User: The target is a transcriptional regulator with an XRE-family HTH domain, from Burkholderiaceae.
Target sequence: MELAEVFGAVLREHRIRAELTQEQFAFEADIRRNYVSMLELGQHQPTLTMLFSLAAALKCSPSDLIAEVEQKLKNSRRSLRKAPKPAKKRVKASPRKSGREATDSSPRRARG
Starting minibinder sequence: SMSSAEAERRMRELVDSAVRTLDAMVDAGVERKDIESYAYDMYVALLDIEEESGEEEIGRRFRAEFKREYRRIMARLQ

Computed backbone of the complex, before any changes:
């Protein structure tokens, strides 16, 4: 799995465990909800500044998030290295469900 | 472009108005999810003023104030 996808999965797990909606999480992390969605889907990676804001919103340390990412990457590499045989076809999770679909774009990056 | 003084005035007006509205929503028994949605919309409006003005330090102060007021108001819910 790619780094951005692993980070997004870890982020989503923490958000759900904290019982936060994406809007609530975005509010706490000082970003737009749309950007939370893109991070969780692995479409973007946070800056270092953003990583600290995300961790603060989750009431954990950035080190906790990174350690989990590192562990998942190690597990993924072990699985690929030990892949016993190619699966005929992998049924991917159904990503068709959209929550609230606001007319939004990527968060603006203009830090003035 | 928007001046620092204008940005500060607009952010002041927005936060004061949003806080009054949030208090009124709680007093009126508006459902939690609707209060949360309104608060998020007002927070986005603050981000918009900050981006338009480029006033990051001023924006950070008002965002922090709004979050403190929001938490205090939401503590009144059951």
């Amino acid at each position: 799995m790619e780094l951005a996808e692993v980070f997004g999965a870890v982020l989503r797990e923490h958000r759900i465990r904290a019982e936060l909606t994406q809007e609530q999480f975005a509010f706490e992390a000082d970003i737009r909800r749309n950007y939370v969605s893109m991070l969780e889907l692995g479409q973007h990676q946070p800056t270092l500044t953003m990583l600290f804001s995300l961790a603060a919103a989750l009431k954990c340390s950035p080190s906790d998030l990174i350690a989990e990412v590192e562990q998942k990457l190690k597990n993924s590499r072990r699985s690929l290295r030990k892949a016993p045989k190619p699966a005929k076809k992998r049924v991917k999770a159904s990503p068709r469900k959209s929550g609230r679909e606001a007319t939004d774009s990527s968060p603006r990056r203009a830090r003035g | 472009s928007m001046s620092s003084a204008e940005a500060e005035r607009r952010m002041r007006e927005l936060v004061d108005s949003a806080v009054r509205t949030l208090d009124a929503m709680v007093d009126a028994g508006v459902e939690r999810k609707d209060i949360e949605s309104y608060a998020y919309d007002m927070y986005v409006a603050l981000l918009d003023i900050e981006e338009e003005s480029g006033e990051e330090e001023i924006g950070r102060r008002f965002r922090a104030e709004f979050k403190r007021e929001y938490r205090r108001i939401m503590a009144r819910l059951q």
The structures are computed, and so is each effect, inferred by comparing the interface scores a structure prediction model gives before and after a swap; nothing here is measured. The first design is Y40F/E51H. What do those binder residues touch beforehand, and what happens?

Expert: Both sit on the binder's second helix. Tyr40 lies against target Glu23 and Arg33, and its side chain hydrogen-bonds to the backbone of Arg33. Glu51 forms salt bridges with target Arg32 and Arg108. Together, the swaps are computed to be strongly unfavorable, so the starting design remains the working design. The model no longer places the binder with confidence, so no new contacts can be read. A likely reason is that Phe lacks Tyr's hydroxyl and His lacks Glu's negative charge, but the pair can't be separated.

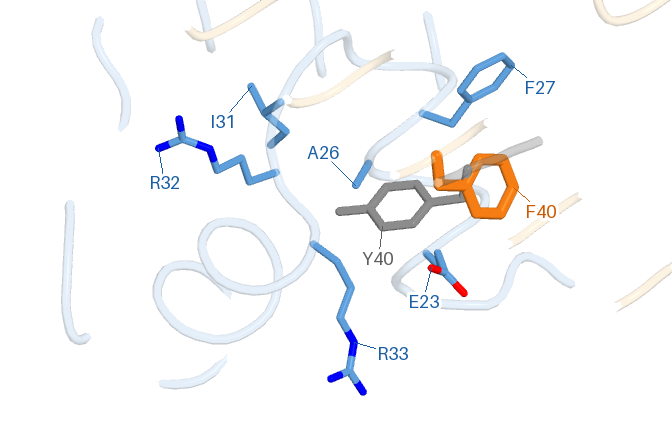
Y40F near target Glu23, Phe27 and Arg33, with the old side chain in gray, the new one in orange and the target's residues in blue. Dashes in these pictures mark polar contacts in a single prediction; the text counts only contacts that most of the models share.

User: What about E50Q/E51K, on the same helix?

Expert: Glu50 has no steady contact with the target at this stage, while Glu51 holds Arg32 and Arg108. This design is computed to be unfavorable, and it is set aside. Neither Gln50 nor Lys51 makes a steady contact. Lys51 probably does the harm, since it brings a positive charge to a patch of target arginines.

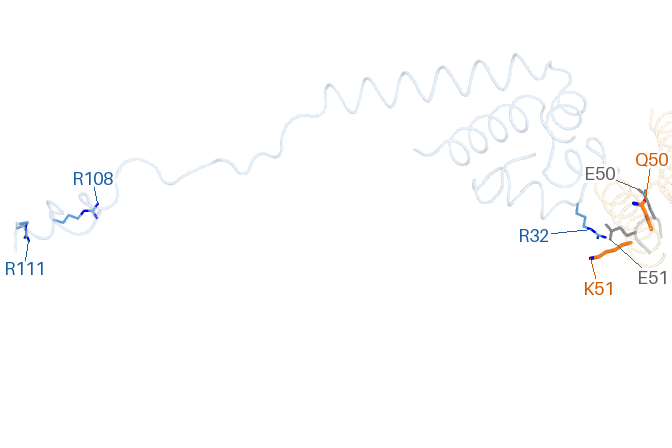
E50Q and E51K near target Arg32, Arg108 and Arg111.

User: Next is E56Y/R71E, on the third helix. What do the old residues do?

Expert: Glu56 only grazes target Gly112, whereas Arg71 forms a salt bridge with target Glu28. The prediction goes against the pair: it is computed to be unfavorable, and the working design stays put. The binder's placement becomes uncertain, so the contacts are lost from view. One plausible cause is Glu71, which would set a negative charge against the negative Glu28.

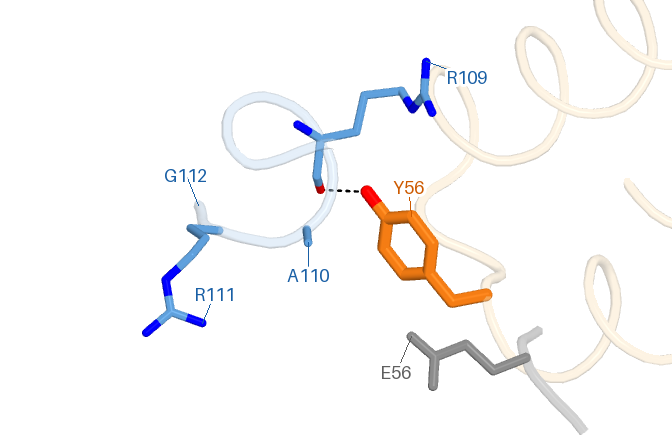
E56Y near target Arg109, Ala110, Arg111 and Gly112.

User: And V44W/R63Y?

Expert: Val44, on helix 2, brushes target Arg32. Arg63, on helix 3, sits near target Arg111, which carries the same charge. The result is computed to be strongly unfavorable, so neither swap is kept. Again there is no trustworthy placement to inspect. Trp is much bulkier than Val and may not fit, but the contacts can't confirm that or clear Tyr63.

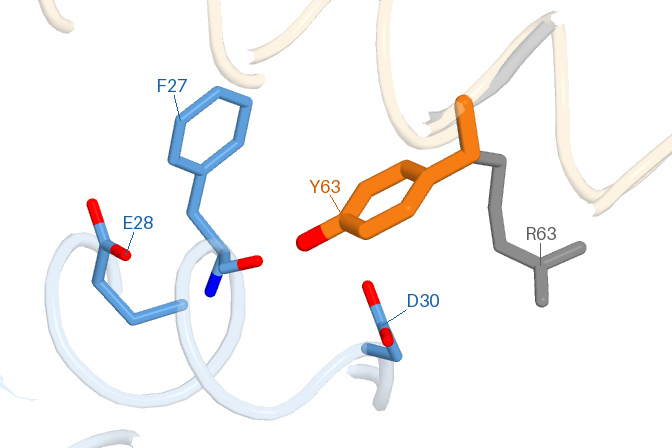
R63Y laid onto the earlier design's pose, near target Phe27, Glu28 and Asp30.

User: Now S37N/K67A. What is at stake there?

Expert: Ser37 barely reaches target Glu23. Lys67, on helix 3, does more: it lies along Phe27, hydrogen-bonds to the backbone of Phe27 and Glu28, and pairs with the negative Asp30. Swapping both is computed to be unfavorable, and the working design is unchanged. Ala67 touches nothing steadily, and Asn37 merely grazes Gln24. The binder also shifts, and Tyr40 loses Arg33. The likeliest reason is that Ala has neither the length nor the charge to replace Lys67.

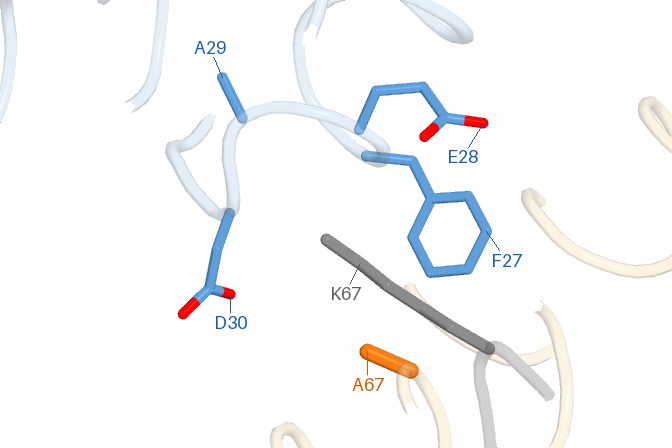
K67A near target Phe27, Glu28, Ala29 and Asp30.

User: What does R63S/Y70F do? Both are on helix 3.

Expert: Arg63 is the residue near the like-charged Arg111, and Tyr70 lies against target Phe27. This design is computed to be favorable, so it becomes the working design. Ser63 now hydrogen-bonds to target Arg96, and Phe70 still lies against Phe27. The binder shifts: Tyr40 gives up Arg33 for Gln24 and Phe27, and Tyr43 hydrogen-bonds to the backbone of Ile31. Relief from the clash of positive charges at 63 may help, though the two swaps came together.

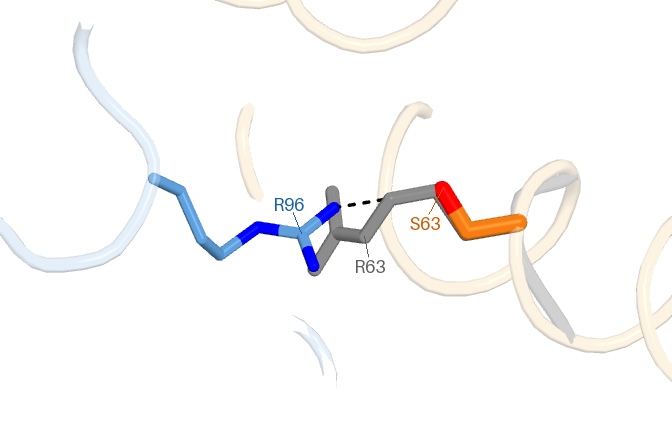
R63S near target Arg96, with the old binder laid onto the new pose.

User: On top of that comes E31P/R71Y. What do they replace?

Expert: Glu31 is in a loop and has no steady contact with the target. Arg71 has its salt bridge with Glu28. Here too the change is computed to be favorable, and both swaps are carried forward. Pro31 still touches nothing steadily, so the contacts don't show what it contributes. Tyr71 hydrogen-bonds to Glu28 and also lies against Phe27, so its aromatic ring may make up for the lost charge.

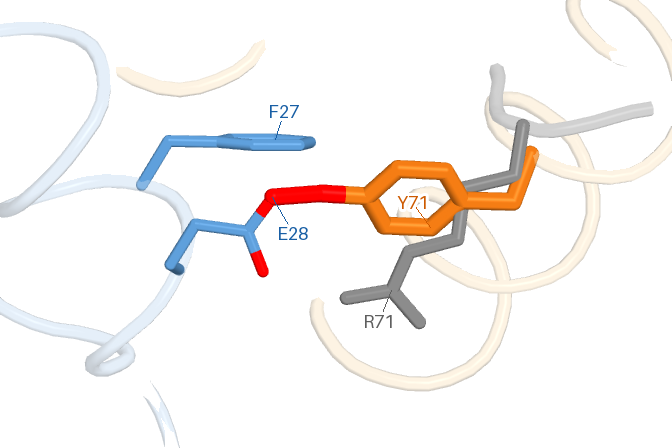
R71Y near target Phe27 and Glu28.

User: Then D48E/F66I. Both look like modest changes on paper.

Expert: Asp48, on helix 2, forms a salt bridge with target Arg32, and Phe66, on helix 3, lies against Phe27. The pair is computed to be strongly unfavorable, and the working design stands. The binder has no confident placement. Glu keeps the negative charge but is longer, and Ile is greasy but lacks an aromatic ring, so either change could matter; the design doesn't say which.

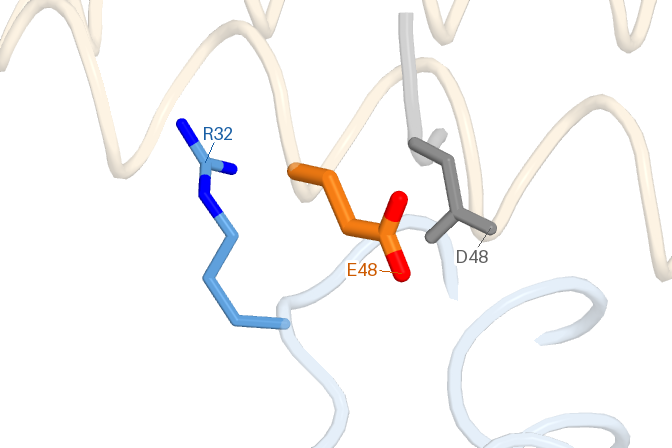
D48E near target Arg32.

User: How about E36F/Y43K, back on helix 2?

Expert: In the working design, Glu36 only grazes Gln24. Tyr43 lies against Phe27, Asp30 and Ile31 and hydrogen-bonds to the backbone of Ile31. The combination is computed to be favorable and becomes the new working design. Phe36 now covers Glu23, Gln24 and Phe27. Lys43 hydrogen-bonds to the backbone of Phe27 and forms a salt bridge with Asp30. With a shift in pose, Tyr40 regains its bond to the backbone of Arg33, and Leu47 reaches Ile31. A greasy ring at 36 probably suits Phe27 better than a charged Glu.

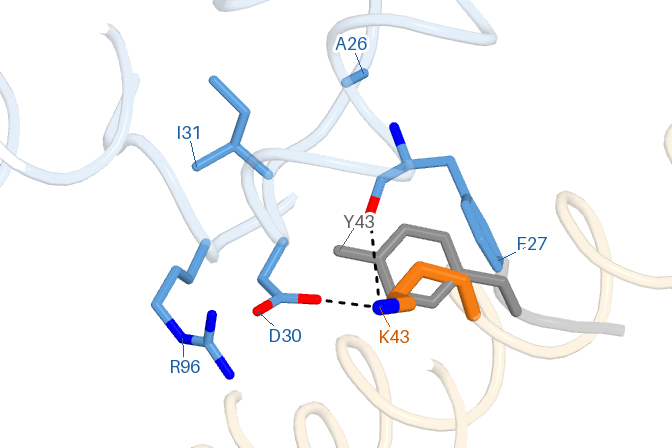
Y43K near target Phe27, Asp30 and Ile31.

User: What follows from E50A/S63D?

Expert: Since the shift, Glu50 forms a salt bridge with target Arg96, and Ser63 rests against Asp30. This design is computed to be strongly unfavorable and is not kept. Ala50 makes no steady contact, and Asp63 sits close to Asp30, negative beside negative. That repulsion and the lost salt bridge both point the same way, though their shares are unknown.

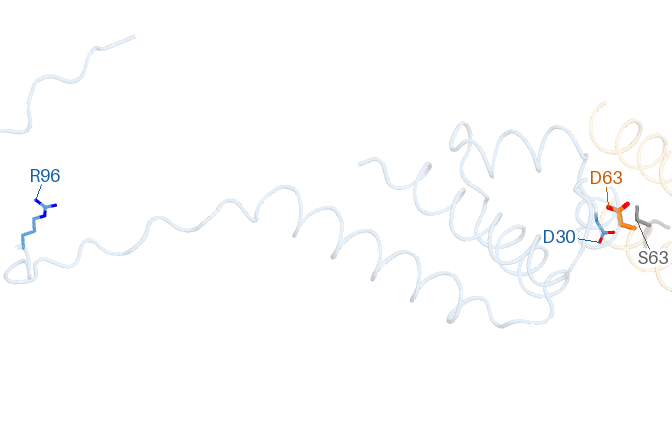
S63D near target Asp30 and Arg96.

User: Y40F returns in the next design, Y40F/K43Y. What do those positions hold now?

Expert: Tyr40 touches Glu23 and Phe27 and hydrogen-bonds to the backbone of Arg33. Lys43 bonds to the backbone of Phe27 and pairs with Asp30. The outcome is computed to be strongly unfavorable, and the working design stays. As with the earlier Y40F design, confidence in the binder's placement is gone. The missing hydroxyl at 40 is a reasonable suspect, but K43Y has not yet been seen without it.

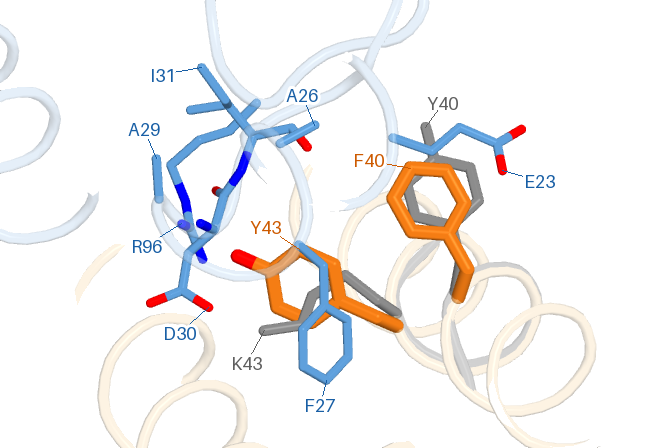
Y40F and K43Y laid onto the earlier design's pose, near target Glu23, Phe27, Asp30 and Ile31.

User: And E50Q/E51D?

Expert: Glu50 pairs with Arg96. Glu51 pairs with Arg32, lies against Lys97 and hydrogen-bonds to the backbone of Ser98. Swapping both is computed to be about neutral, so the working design is left as it is. Gln50 loses Arg96, while the shorter Asp51 keeps Arg32 but gives up Lys97 and Ser98. Keeping a negative charge at 51 may be what limits the damage.

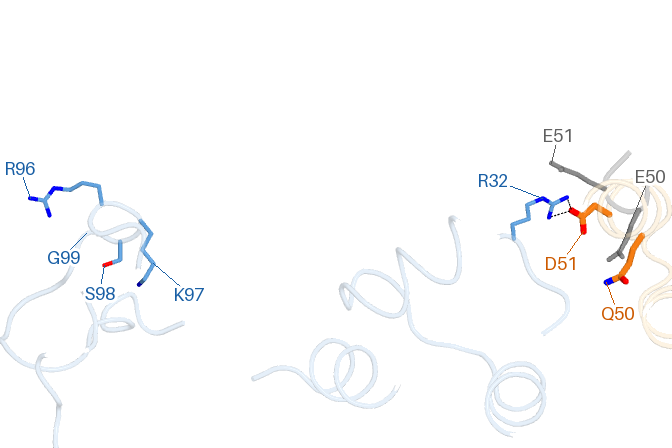
E50Q and E51D near target Arg32, Arg96, Lys97 and Ser98.

User: What does V44T/Y71K change?

Expert: Val44 grazes Arg32, and Tyr71 hydrogen-bonds to Glu28 and lies against it. No real difference is predicted: the design is computed to be neither favorable nor unfavorable, and it isn't carried forward. Thr44 grazes Arg32 just as Val did, and Lys71 forms a salt bridge with Glu28. A positive charge seems a fair substitute for Tyr beside this negative residue.

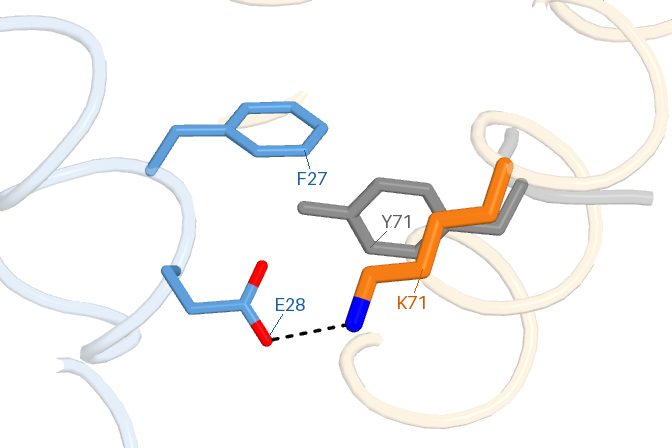
Y71K near target Phe27 and Glu28.

User: Consider A39N/E51A, both on helix 2.

Expert: Ala39 is a small residue against Phe27, and Glu51 holds Arg32, Lys97 and Ser98. These swaps are computed to be strongly unfavorable, so the working design is retained. No confident placement survives. Asn is larger and more polar than Ala, and Ala51 has no charge to offer Arg32; either could be responsible.

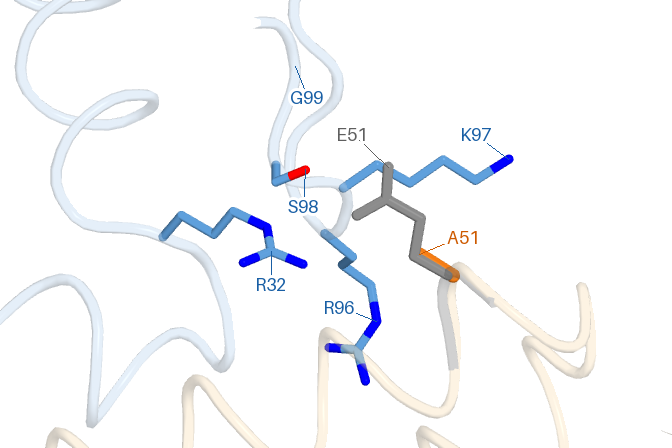
E51A laid onto the earlier design's pose, near target Arg32, Lys97 and Ser98.

User: S63R/Y71R puts two arginines on helix 3. What do they replace?

Expert: Ser63 rests against Asp30, and Tyr71 bonds to Glu28. The double swap is computed to be unfavorable, and it goes no further. Yet Arg63 forms a salt bridge with Asp30, and Arg71 forms one with Glu28. The contacts alone therefore don't explain the loss, a reminder that an added salt bridge need not mean stronger predicted binding.

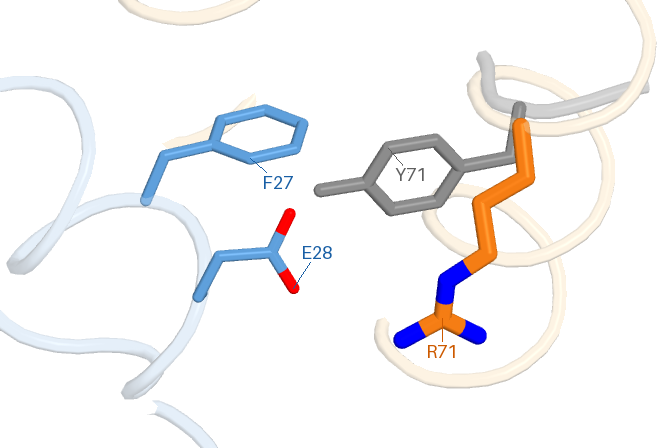
Y71R near target Phe27 and Glu28.

User: What if the neighboring rings trade places, as in F70Y/Y71F?

Expert: Phe70 lies against Phe27, and Tyr71 touches and hydrogen-bonds to Glu28. The trade is computed to be roughly neutral, and the working design doesn't change. Tyr70 still covers Phe27, while Phe71 lies against Phe27 and Glu28 without the hydrogen bond. Aromatic contact seems to matter more here than the exact place of the hydroxyl.

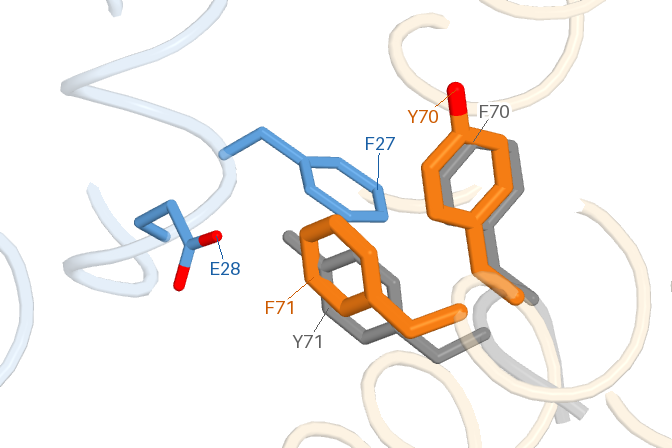
F70Y and Y71F near target Phe27 and Glu28.

User: Next, L47F/K67F.

Expert: Leu47, on helix 2, nestles among Asp30, Ile31, Arg32 and Arg96. Lys67 touches Phe27, Glu28 and Asp30, bonds to the backbone of Glu28 and pairs with Asp30. This one is computed to be strongly unfavorable and is dropped. Phe47 keeps the same neighbors as Leu, but Phe67 keeps only Phe27 and Glu28. The loss of Lys67's charge beside Asp30 is the clearer suspect, though Phe47 isn't cleared.

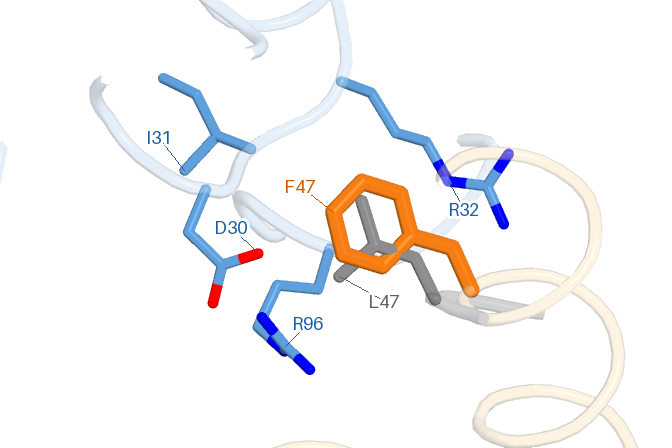
L47F near target Asp30, Ile31, Arg32 and Arg96.

User: K43Y comes back in K43Y/E56I, this time with Tyr40 intact. What happens?

Expert: Lys43 has its bond to the backbone of Phe27 and its salt bridge with Asp30; Glu56 has no steady contact. The design is computed to be about neutral, and the working design holds. Tyr43 lies against Phe27, Asp30 and Ile31 and bonds to the backbone of Ile31, while Ile56 touches nothing steadily. Tyr and Lys appear interchangeable at 43, which shifts suspicion for the failed Y40F/K43Y design toward Y40F.

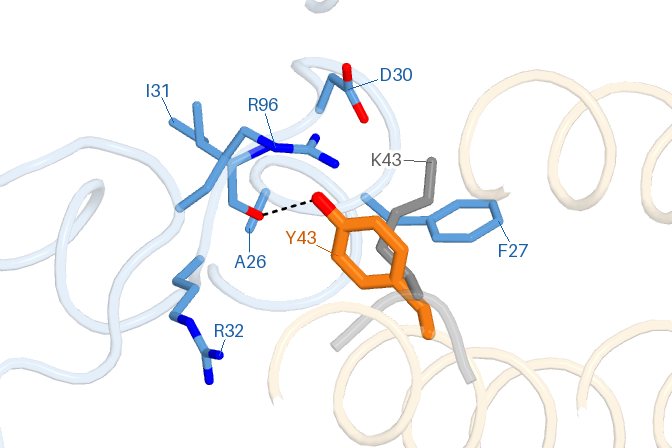
K43Y near target Phe27, Asp30 and Ile31.

User: And R60V/K67M?

Expert: Arg60 barely reaches Arg96, and Lys67 has the contacts just described. The pair is computed to be unfavorable, so the working design is kept. Val60 still only grazes Arg96. Met67 lies against Phe27 and Glu28 but loses the hydrogen bond and the salt bridge. Met is long and greasy but uncharged, so length alone probably can't replace Lys67.

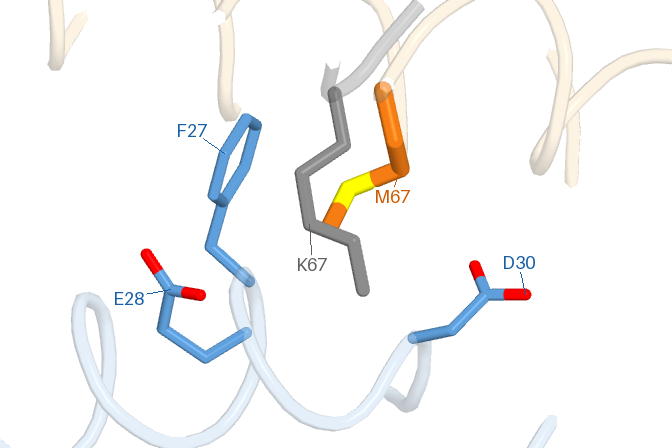
K67M near target Phe27, Glu28 and Asp30.

User: Which design is best overall, then?

Expert: It is the working design reached with E36F/Y43K, which also carries R63S/Y70F and E31P/R71Y. Against the starting design, it is computed to be strongly favorable.
Final sequence: SMSSAEAERRMRELVDSAVRTLDAMVDAGVPRKDIFSYAYDMKVALLDIEEESGEEEIGRRFSAEFKREFYRIMARLQ

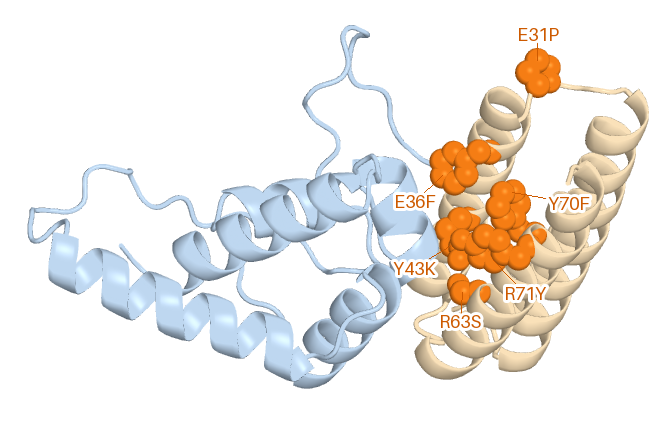
The whole final complex, with the target in pale blue, the binder in pale orange and the side chains that differ from the start as orange spheres.

User: What does this target want from a binder?

Expert: The predictions favor a greasy, largely aromatic surface around target Phe27, ringed by matched charges. Phe36, Phe66 and Phe70 supply rings, and position 70 accepts Phe or Tyr. Ala39 is small where it meets Phe27, and Asn there came with a large predicted loss, though alongside E51A. Tyr40 looks worth keeping, since both designs with Phe there fare much worse.

Lys67 is the best-supported charge: Ala, Phe and Met all come with predicted losses, each beside another swap. Position 43 takes Lys or Tyr. Position 71 tolerates Tyr, Phe or Lys near Glu28, but Glu is best avoided.

Toward Arg32, the predictions favor a negative charge at 51, where Asp is tolerated but His, Lys and Ala appear in losing designs. Asp48 also pairs with Arg32, and its one swap, to Glu, came in a losing design. Glu50 pairs with Arg96, but that link may be dispensable. At 63, small, uncharged Ser is the safest choice: Asp, Arg and Tyr all sit in designs predicted to be worse. Leu47 fits its pocket, and Phe there remains doubtful.

Above all, avoid placing like charges together, and don't count on a new salt bridge to improve predicted binding by itself.